Researcher: The target is a DUF3757 domain-containing protein from Gilliamella.

Target sequence: MKGKRLYSTMIAIACLASVFSVNAYQIDCPKEMSFKIKFEEIPEGWEISEDKTYTSSFSTLGLFHDKPALKASLVPAKGTIDGQQQKLIWEVNHVKDTVPYYVVCQYGSGVAITKKIDLSMKSCWAVYSEDKDGKQGALHCSVNEAKNLH

Starting minibinder sequence: GLKKELKKLYKKVKKFSMKNKMEVLKAIFKVFGGVKDEMENVEEEIYKKLAFILNQIFNLINSADDDNIEEVREEIKELIKEALKIVKELE

Backbone model:
């Protein structure tokens, strides 16, 4: 009797975990990026004068079809402004292929970082805002189509 | 359409300053809408080129400040001219 109840509970938990698969998520672009300059080659007889760490602030974000190096950037389907907040909406529906979309967070000095967007997502939207501490940007993605976003 | 919205954007960019940044953002958003409406039958390589240019324009508008505004204005004007050339070839 008790073992039967525990077994049923474990099955129910496993089923609930499956039901709670990711349907939406958020990617926050870091507000700043720290980086160092690497030289491919230093001429013989020369050396680096200073090993300096630089900081760049968030500038903007965008979406690409496949890796960003391929430059297949997406045009947003819609953009809106509400006070200091800008919102951009993309359709990322994988109807015909399995090539992923990527978000790129861009910073000053040409610095950028990227992350793959889950293939199950059908829409993404960026929310930009600015406060006294600087510019902020986040990407939100959902399994729902873009027509249901405002 | 897309050509008309690009021309409207160009006119606003000629007067681009920090005081009208939101108006310029609204204009590029209308250009984005024009892409969706007019690009259904466009060859993939042409779409990629246009999309790259338009996203560069948005990034420049969004990154503009009092220190770089004159350089940003001129760079955006050149990018709009490139976008208009692509759109004209589609006609």
């Amino acid at each position: 009797m008790k073992g039967k109840r525990l077994y049923s509970t474990m099955i129910a938990i496993a089923c609930l975990a499956s039901v709670f698969s990711v349907n939406a998520y958020q990617i926050d672009c870091p507000k700043e990026m720290s980086f160092k300059i690497k030289f491919e080659e230093i001429p013989e007889g020369w050396e680096i004068s200073e090993d300096k760490t630089y900081t760049s602030s968030f500038s903007t974000l965008g979406l690409f079809h496949d890796k960003p190096a391929l430059k297949a950037s997406l045009v947003p389907a819609k953009g809106t402004i509400d006070g200091q907040q800008q919102k951009l909406i993309w359709e990322v529906n994988h109807v015909k292929d399995t090539v992923p979309y990527y978000v790129v967070c861009q910073y000053g000095s040409g610095v950028a970082i990227t992350k793959k967007i889950d293939l199950s997502m059908k829409s993404c939207w960026a929310v930009y805002s600015e406060d006294k501490d600087g510019k902020q940007g986040a990407l939100h993605c959902s399994v729902n189509e873009a027509k249901n976003l405002h | 359409g897309l050509k008309k919205e690009l021309k409207k954007l160009y006119k606003k960019v000629k007067k681009f300053s920090m005081k009208n940044k939101m108006e310029v953002l609204k204009a590029i958003f209308k250009v984005f809408g024009g892409v969706k409406d007019e690009m259904e039958n466009v060859e993939e390589e042409i779409y990629k080129k246009l999309a790259f240019i338009l996203n560069q324009i948005f990034n420049l508008i969004n990154s503009a400040d009092d220190d770089n505004i004159e350089e940003v204005r001129e760079e955006i004007k050149e990018l709009i001219k490139e976008a208009l050339k692509i759109v004209k070839e589609l006609e």

Modeller: Every structure and outcome here comes from computational prediction, with nothing measured in a lab.

Researcher: What does F58I, in the binder's third helix, do?

Modeller: Predicted affinity falls. F58 rests against the target's L88 and Y128, both in strands, and with isoleucine the binder cannot be placed reliably. A shorter, branched side chain probably cannot span that patch as the ring does. The starting design remains the template, the sequence that receives the next swaps.

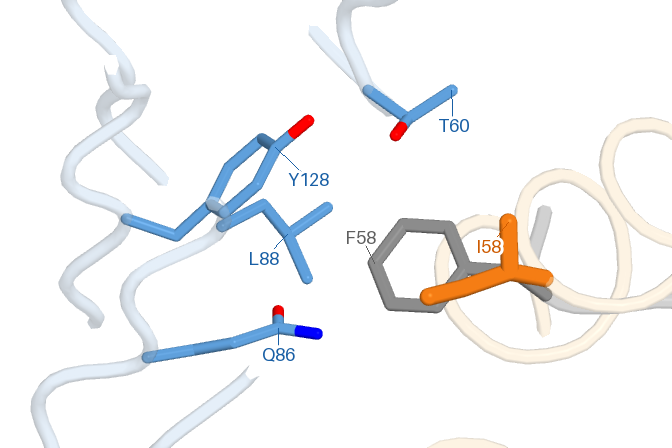
F58I near target T60, Q86, L88 and Y128, with the old side chain in gray, the new one in orange and target residues in blue. The close-ups each come from a single predicted structure, whose polar contacts are dashed; the text follows the consensus of the predictions, so the two can differ.

Researcher: How about N59D with S63D, on the same helix?

Modeller: That candidate scores about level with the template. N59 hydrogen-bonds to the target's T60 and Q106, while D59 keeps only the T60 link. D63 adds a hydrogen bond to target S59, which the serine merely grazes. Gain and loss may cancel, and neither swap is kept.

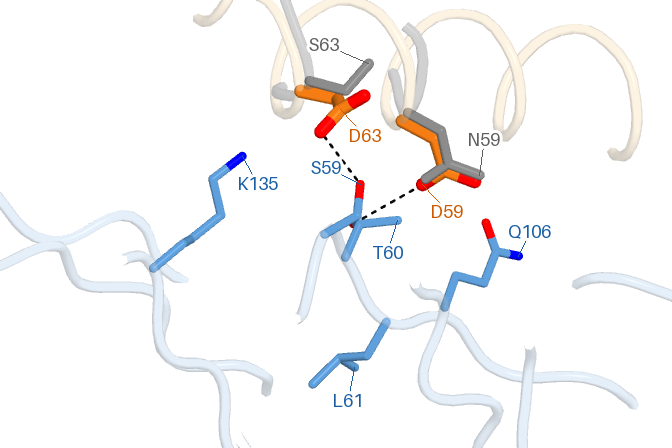
N59D and S63D beside target S59, T60, L61, Q106 and K135.

Researcher: And K48Y with N62T, also in helix 3?

Modeller: Predicted affinity rises, and this becomes the template. Like the lysine, Y48 lies against the target's loop residue A72, but it also hydrogen-bonds to target H65. T62 gives up the asparagine's backbone hydrogen bond with target K135 and only skims that residue and Q86. The tyrosine, offering both a ring and a hydroxyl, is a plausible source of the gain, though the swaps are not separated.

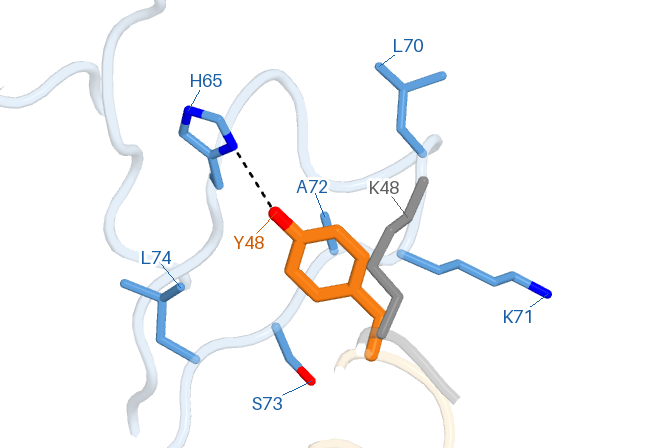
K48Y among target H65, L70, K71, A72, S73 and L74.

Researcher: In helix 2, what comes of F32V with K36H?

Modeller: The pair scores far below the template and is dropped. F32 covers the target's loop residues V75 and P76, and K36 forms a salt bridge with target E91. The candidate has no dependable bound arrangement. Valine offers less nonpolar surface, and histidine is shorter than lysine and mostly uncharged, so either could contribute.

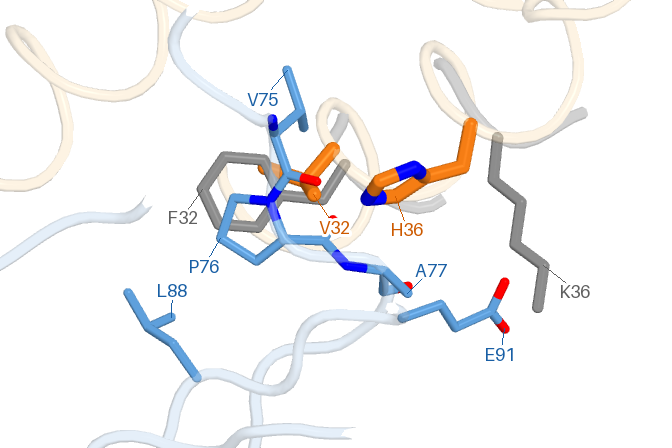
F32V and K36H, overlaid on the template's pose, with target V75, P76, A77, L88 and E91.

Researcher: What about Y47L alone, in helix 3?

Modeller: Predicted affinity falls sharply, so Y47 stays. The tyrosine touches target V75 and hydrogen-bonds to its backbone, whereas the leucine version leaves the binder's position uncertain. Leucine is hydrophobic but has neither the ring nor the hydroxyl, which suggests that this template relies on tyrosine's reach or its polar tip.

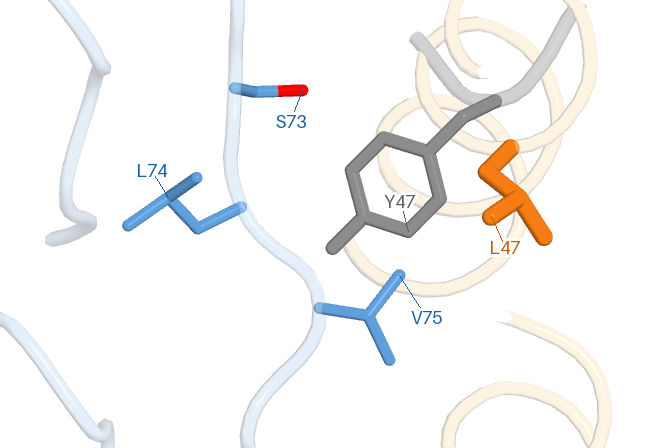
Y47L, overlaid on the template's pose, next to target S73, L74 and V75.

Researcher: How do M22K and V35F in helix 2 fare together with F52W in helix 3?

Modeller: They score above the template, and all three carry forward. Position 22 trades contact with target I81 for a hydrogen bond to the backbone of target G83. F35 meets target V75, as the valine does. W52 lies against target F64 and K71, where the phenylalanine only brushes S73, so its larger ring may fill spare room.

Elsewhere, binder L54 gains contact with V75 and binder N55 a hydrogen bond to S73. Binder Y47 loses its hold on V75, and binder N59 its hydrogen bond to target T60. No single swap can take the credit.

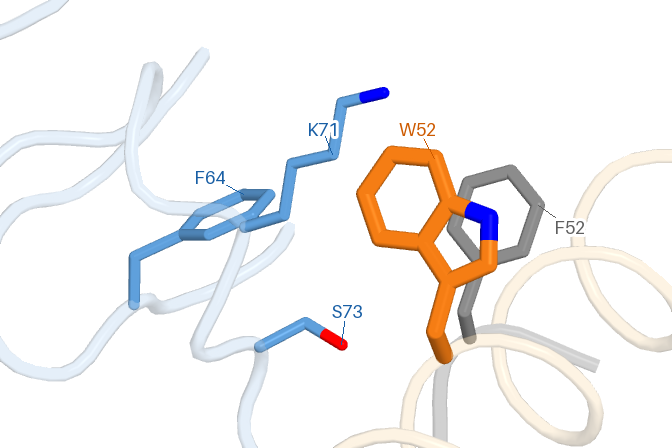
F52W with target F64, K71 and S73.

Researcher: What happens with L25P in helix 2 and A51G in helix 3?

Modeller: There is a large fall in predicted affinity, and the template stands. L25 sits against target I81, while A51 lightly touches target S73 and V75. The candidate's placement is too uncertain to read contacts from. Proline interrupts a helix's hydrogen bonding and glycine makes it more flexible, so both binding helices may be weakened.

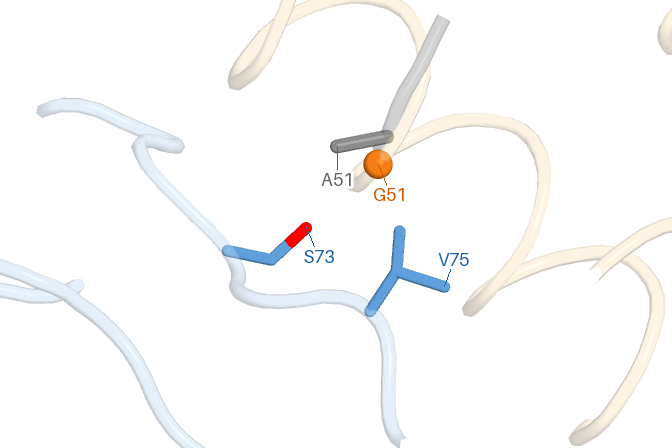
A51G opposite target S73 and V75.

Researcher: And K22R with F35N, both in helix 2?

Modeller: This candidate scores far below the template and is set aside. The binder adopts a different pose, in which neither new residue keeps a consistent contact. Gone are the K22 hydrogen bond to the target's G83 backbone and the F35 contact with target V75. Polar asparagine seems a poor partner for valine, but the arginine may also play a part.

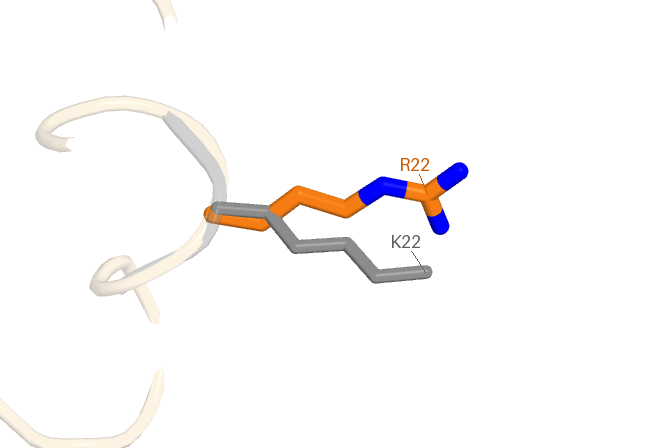
K22R, with the template overlaid on the candidate's pose and no target residue near enough to draw.

Researcher: What do A51T and F58V do in helix 3?

Modeller: Predicted affinity falls steeply, and neither is retained. No trustworthy complex emerges. Valine removes the ring that covers target L88 and Y128, echoing F58I. Threonine also adds a branch where the small A51 approaches target S73 and V75, so crowding could add to the loss.

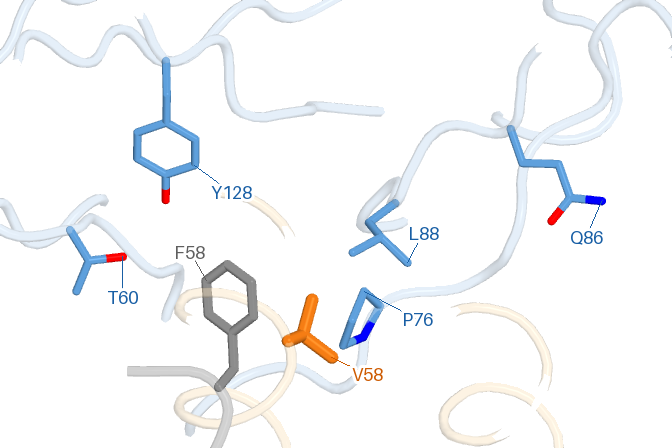
F58V amid target T60, P76, Q86, L88 and Y128.

Researcher: How does F29D with F32M, in helix 2, compare?

Modeller: It scores far below the template, so both phenylalanines stay. F29 spreads across the target's strand residues G79, T80, I81 and L88, and F32 across target V75 and P76. With these swaps the binder finds no convincing position. Burying aspartate's charge against isoleucine and leucine is likely costly, and flexible methionine may be a poor substitute for a flat ring.

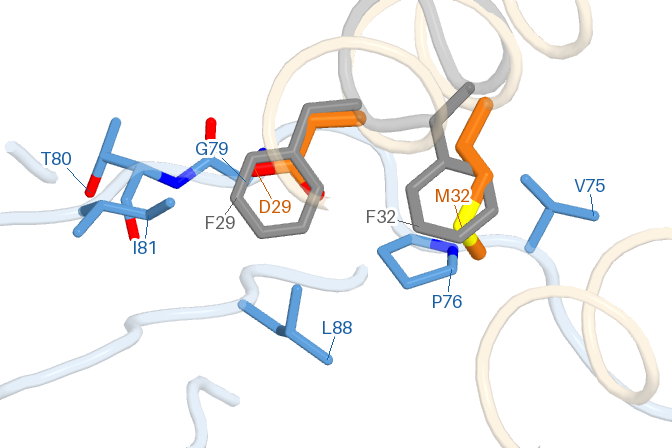
F29D and F32M, overlaid on the template's pose, with target V75, P76, G79, T80, I81 and L88.

Researcher: What about F35M and K36A in helix 2, plus N55E in helix 3?

Modeller: Together they bring a large fall in predicted affinity, and the template is unchanged. In it, F35 touches target V75, and K36 touches target A77 while pairing with target E91. N55 hydrogen-bonds to target S73 and the L74 backbone. The candidate cannot be positioned with confidence. Alanine cannot form the salt bridge, and glutamate lacks asparagine's hydrogen-bond donor, but each swap's share is unknown.

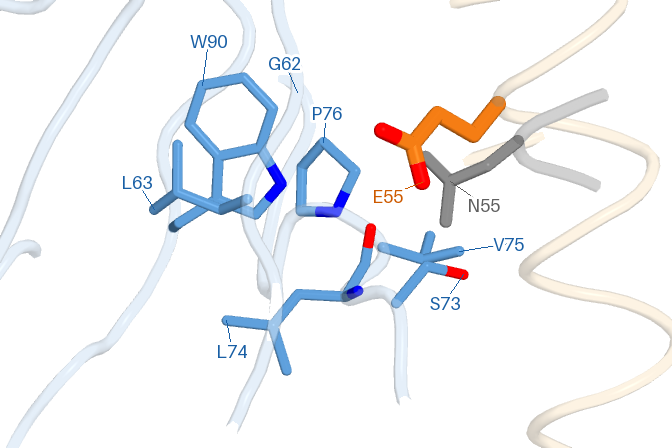
N55E surrounded by target G62, L63, S73, L74, V75, P76 and W90.

Researcher: And F32L by itself?

Modeller: It scores far below the template and is not kept. This swap alone is enough to make the binding arrangement unreliable. Since leucine is also hydrophobic, the target's V75 and P76 appear to need something more specific, perhaps the broad aromatic face that often stacks well against proline.

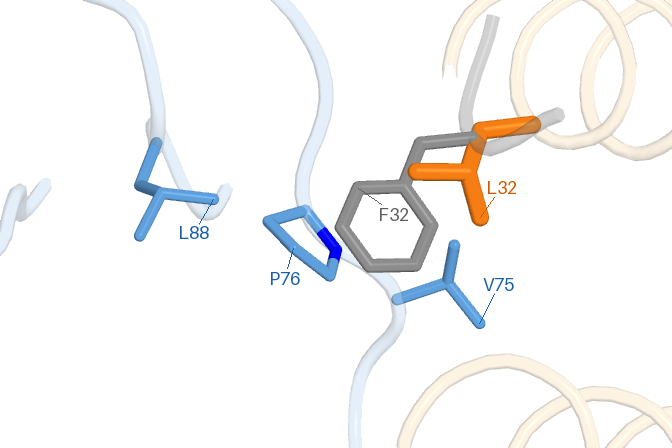
F32L beside target V75, P76 and L88.

Researcher: What if F32L comes with A51T and N59D?

Modeller: Predicted affinity again falls a long way, and none is adopted. Besides removing the ring over target V75 and P76, this enlarges A51 near the same loop and alters N59, which touches target T60 and hydrogen-bonds to Q106. The new contacts cannot be read reliably. F32L could account for the loss, and its companions do not rescue it.

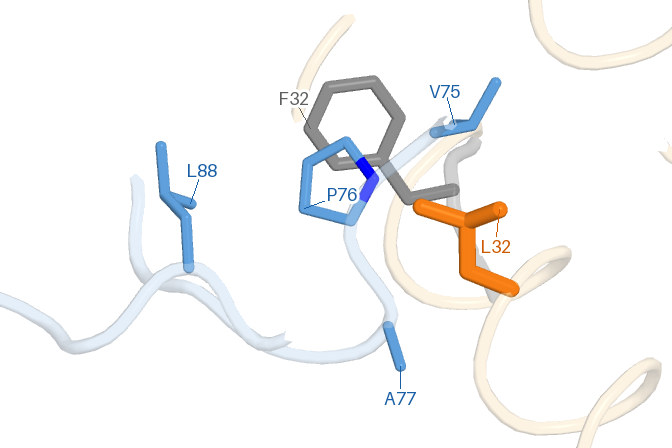
F32L with target V75, P76, A77 and L88.

Researcher: How does F58W fare in helix 3?

Modeller: Predicted affinity holds about steady. Tryptophan preserves the contacts with target L88 and Y128 and adds a hydrogen bond to target T60. Meanwhile, binder K22 shifts from the target's G83 backbone to I81. Set beside isoleucine and valine, this suggests that an aromatic ring is what matters here, with no net benefit from the extra bond. The template keeps F58.

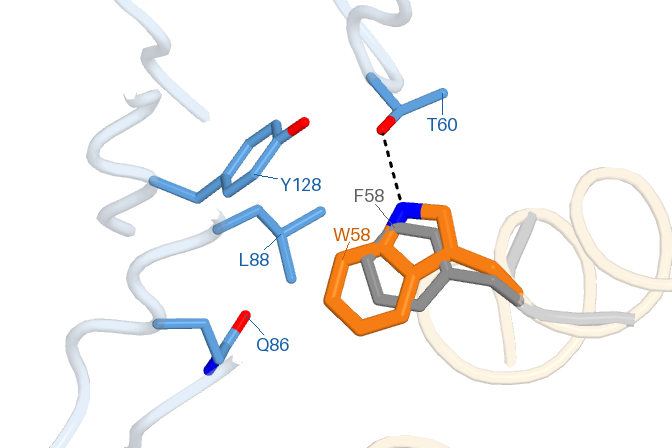
F58W near target T60, Q86, L88 and Y128.

Researcher: What does F29N do in helix 2?

Modeller: The candidate scores far below the template, so F29 remains. Without the ring across target G79, T80, I81 and L88, the prediction settles on no credible complex. Asparagine is neutral, so charge need not be the whole explanation for the earlier F29D candidate. This site seems to need a large nonpolar surface.

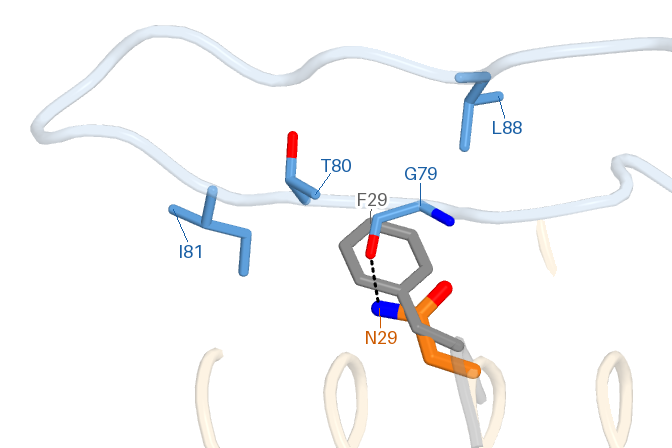
F29N facing target G79, T80, I81 and L88.

Researcher: And K36H by itself, on that helix?

Modeller: Predicted affinity rises, and H36 enters the template. It gives up the salt bridge with target E91 but stays against A77, touches V75, and hydrogen-bonds to the target backbone at V75 and P76. A compact ring able to donate and accept hydrogen bonds may suit this loop better than flexible lysine.

Elsewhere, binder K22 moves from target G83 to I81, binder L54 leaves V75, and binder N59 loses its bond to target Q106. The result points to F32V as the likely trouble in the earlier pair, although that template was different.

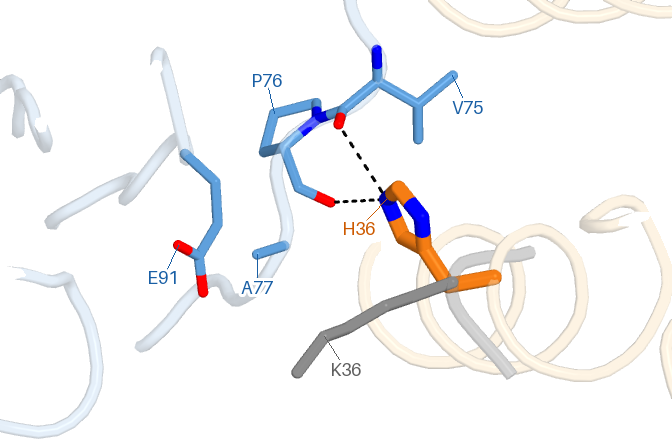
K36H alongside target V75, P76, A77 and E91.

Researcher: What comes of K22R in helix 2 with N59D in helix 3?

Modeller: The pair scores about the same as the template and is not carried forward. R22 keeps contact with target I81 and adds a hydrogen bond to the G83 backbone. D59 stays against target T60 and now hydrogen-bonds to it, while binder F58 regains contact with target Y128. These additions do not explain the flat result. Still, arginine being tolerated here makes F35N the likelier culprit in its earlier pairing.

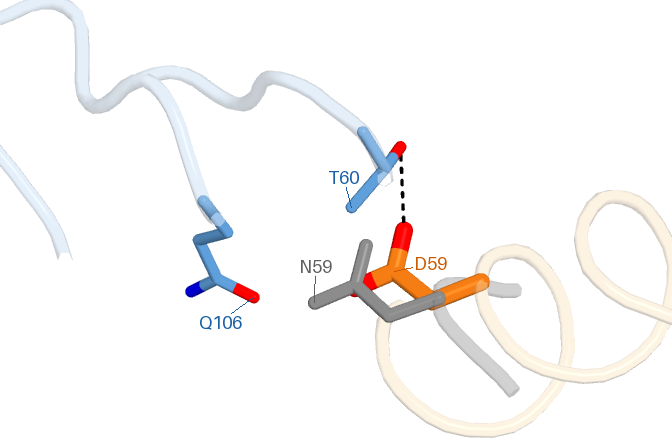
N59D with target T60 and Q106.

Researcher: How about T62Q, in helix 3?

Modeller: It scores above the template and is kept. Threonine only grazes target Q86 and K135. Glutamine rests against target T60, hydrogen-bonds to Q86 and makes a backbone hydrogen bond with K135, probably helped by its longer reach. Binder N55 also settles against target S73, and binder N59 recovers its hydrogen bond to target Q106.

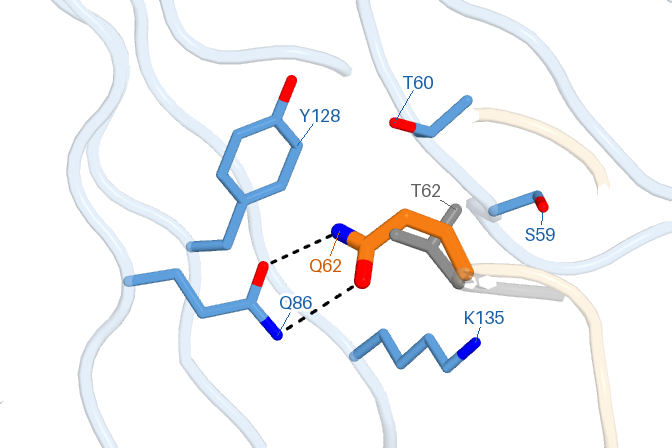
T62Q among target S59, T60, Q86, Y128 and K135.

Researcher: Which candidate is best overall?

Modeller: That one, which carries M22K, V35F, K36H, K48Y, F52W and N62Q relative to the start. Its predicted affinity is far above the starting design's, and its interface is modelled with confidence.

Final sequence: GLKKELKKLYKKVKKFSMKNKKEVLKAIFKVFGGFHDEMENVEEEIYYKLAWILNQIFNLIQSADDDNIEEVREEIKELIKEALKIVKELE

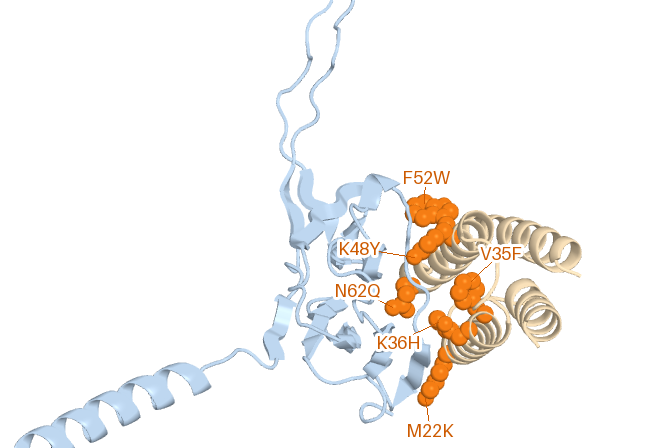
The whole final complex, with the target in pale blue, the binder in pale orange and side chains that differ from the start as orange spheres.

Researcher: What does this target want from a binder?

Modeller: The predictions favor aromatic rings at three binder positions: F29 over the target's G79 to I81 stretch and L88, F32 over V75 and P76, and phenylalanine or tryptophan at 58 against L88. Around these, they favor polar side chains that fit their partners, most clearly H36 at the target's V75 and P76 backbone and Q62 at target Q86.

Binder F35 on target V75, Y48 on A72, W52 on F64 and K71, and N55 bonded to S73 and L74 also belong to the favored interface, though their evidence comes from combined swaps. Binder positions 22 and 59 appear more tolerant. Y47 is worth retaining, since leucine there scores far below an earlier template, even though the tyrosine's contacts later fade.

The predictions argue against small polar residues at binder position 29 and aliphatic replacements at 32 or 58. Less directly, they disfavor asparagine at 35, glutamate at 55, and proline or glycine within the binding helices.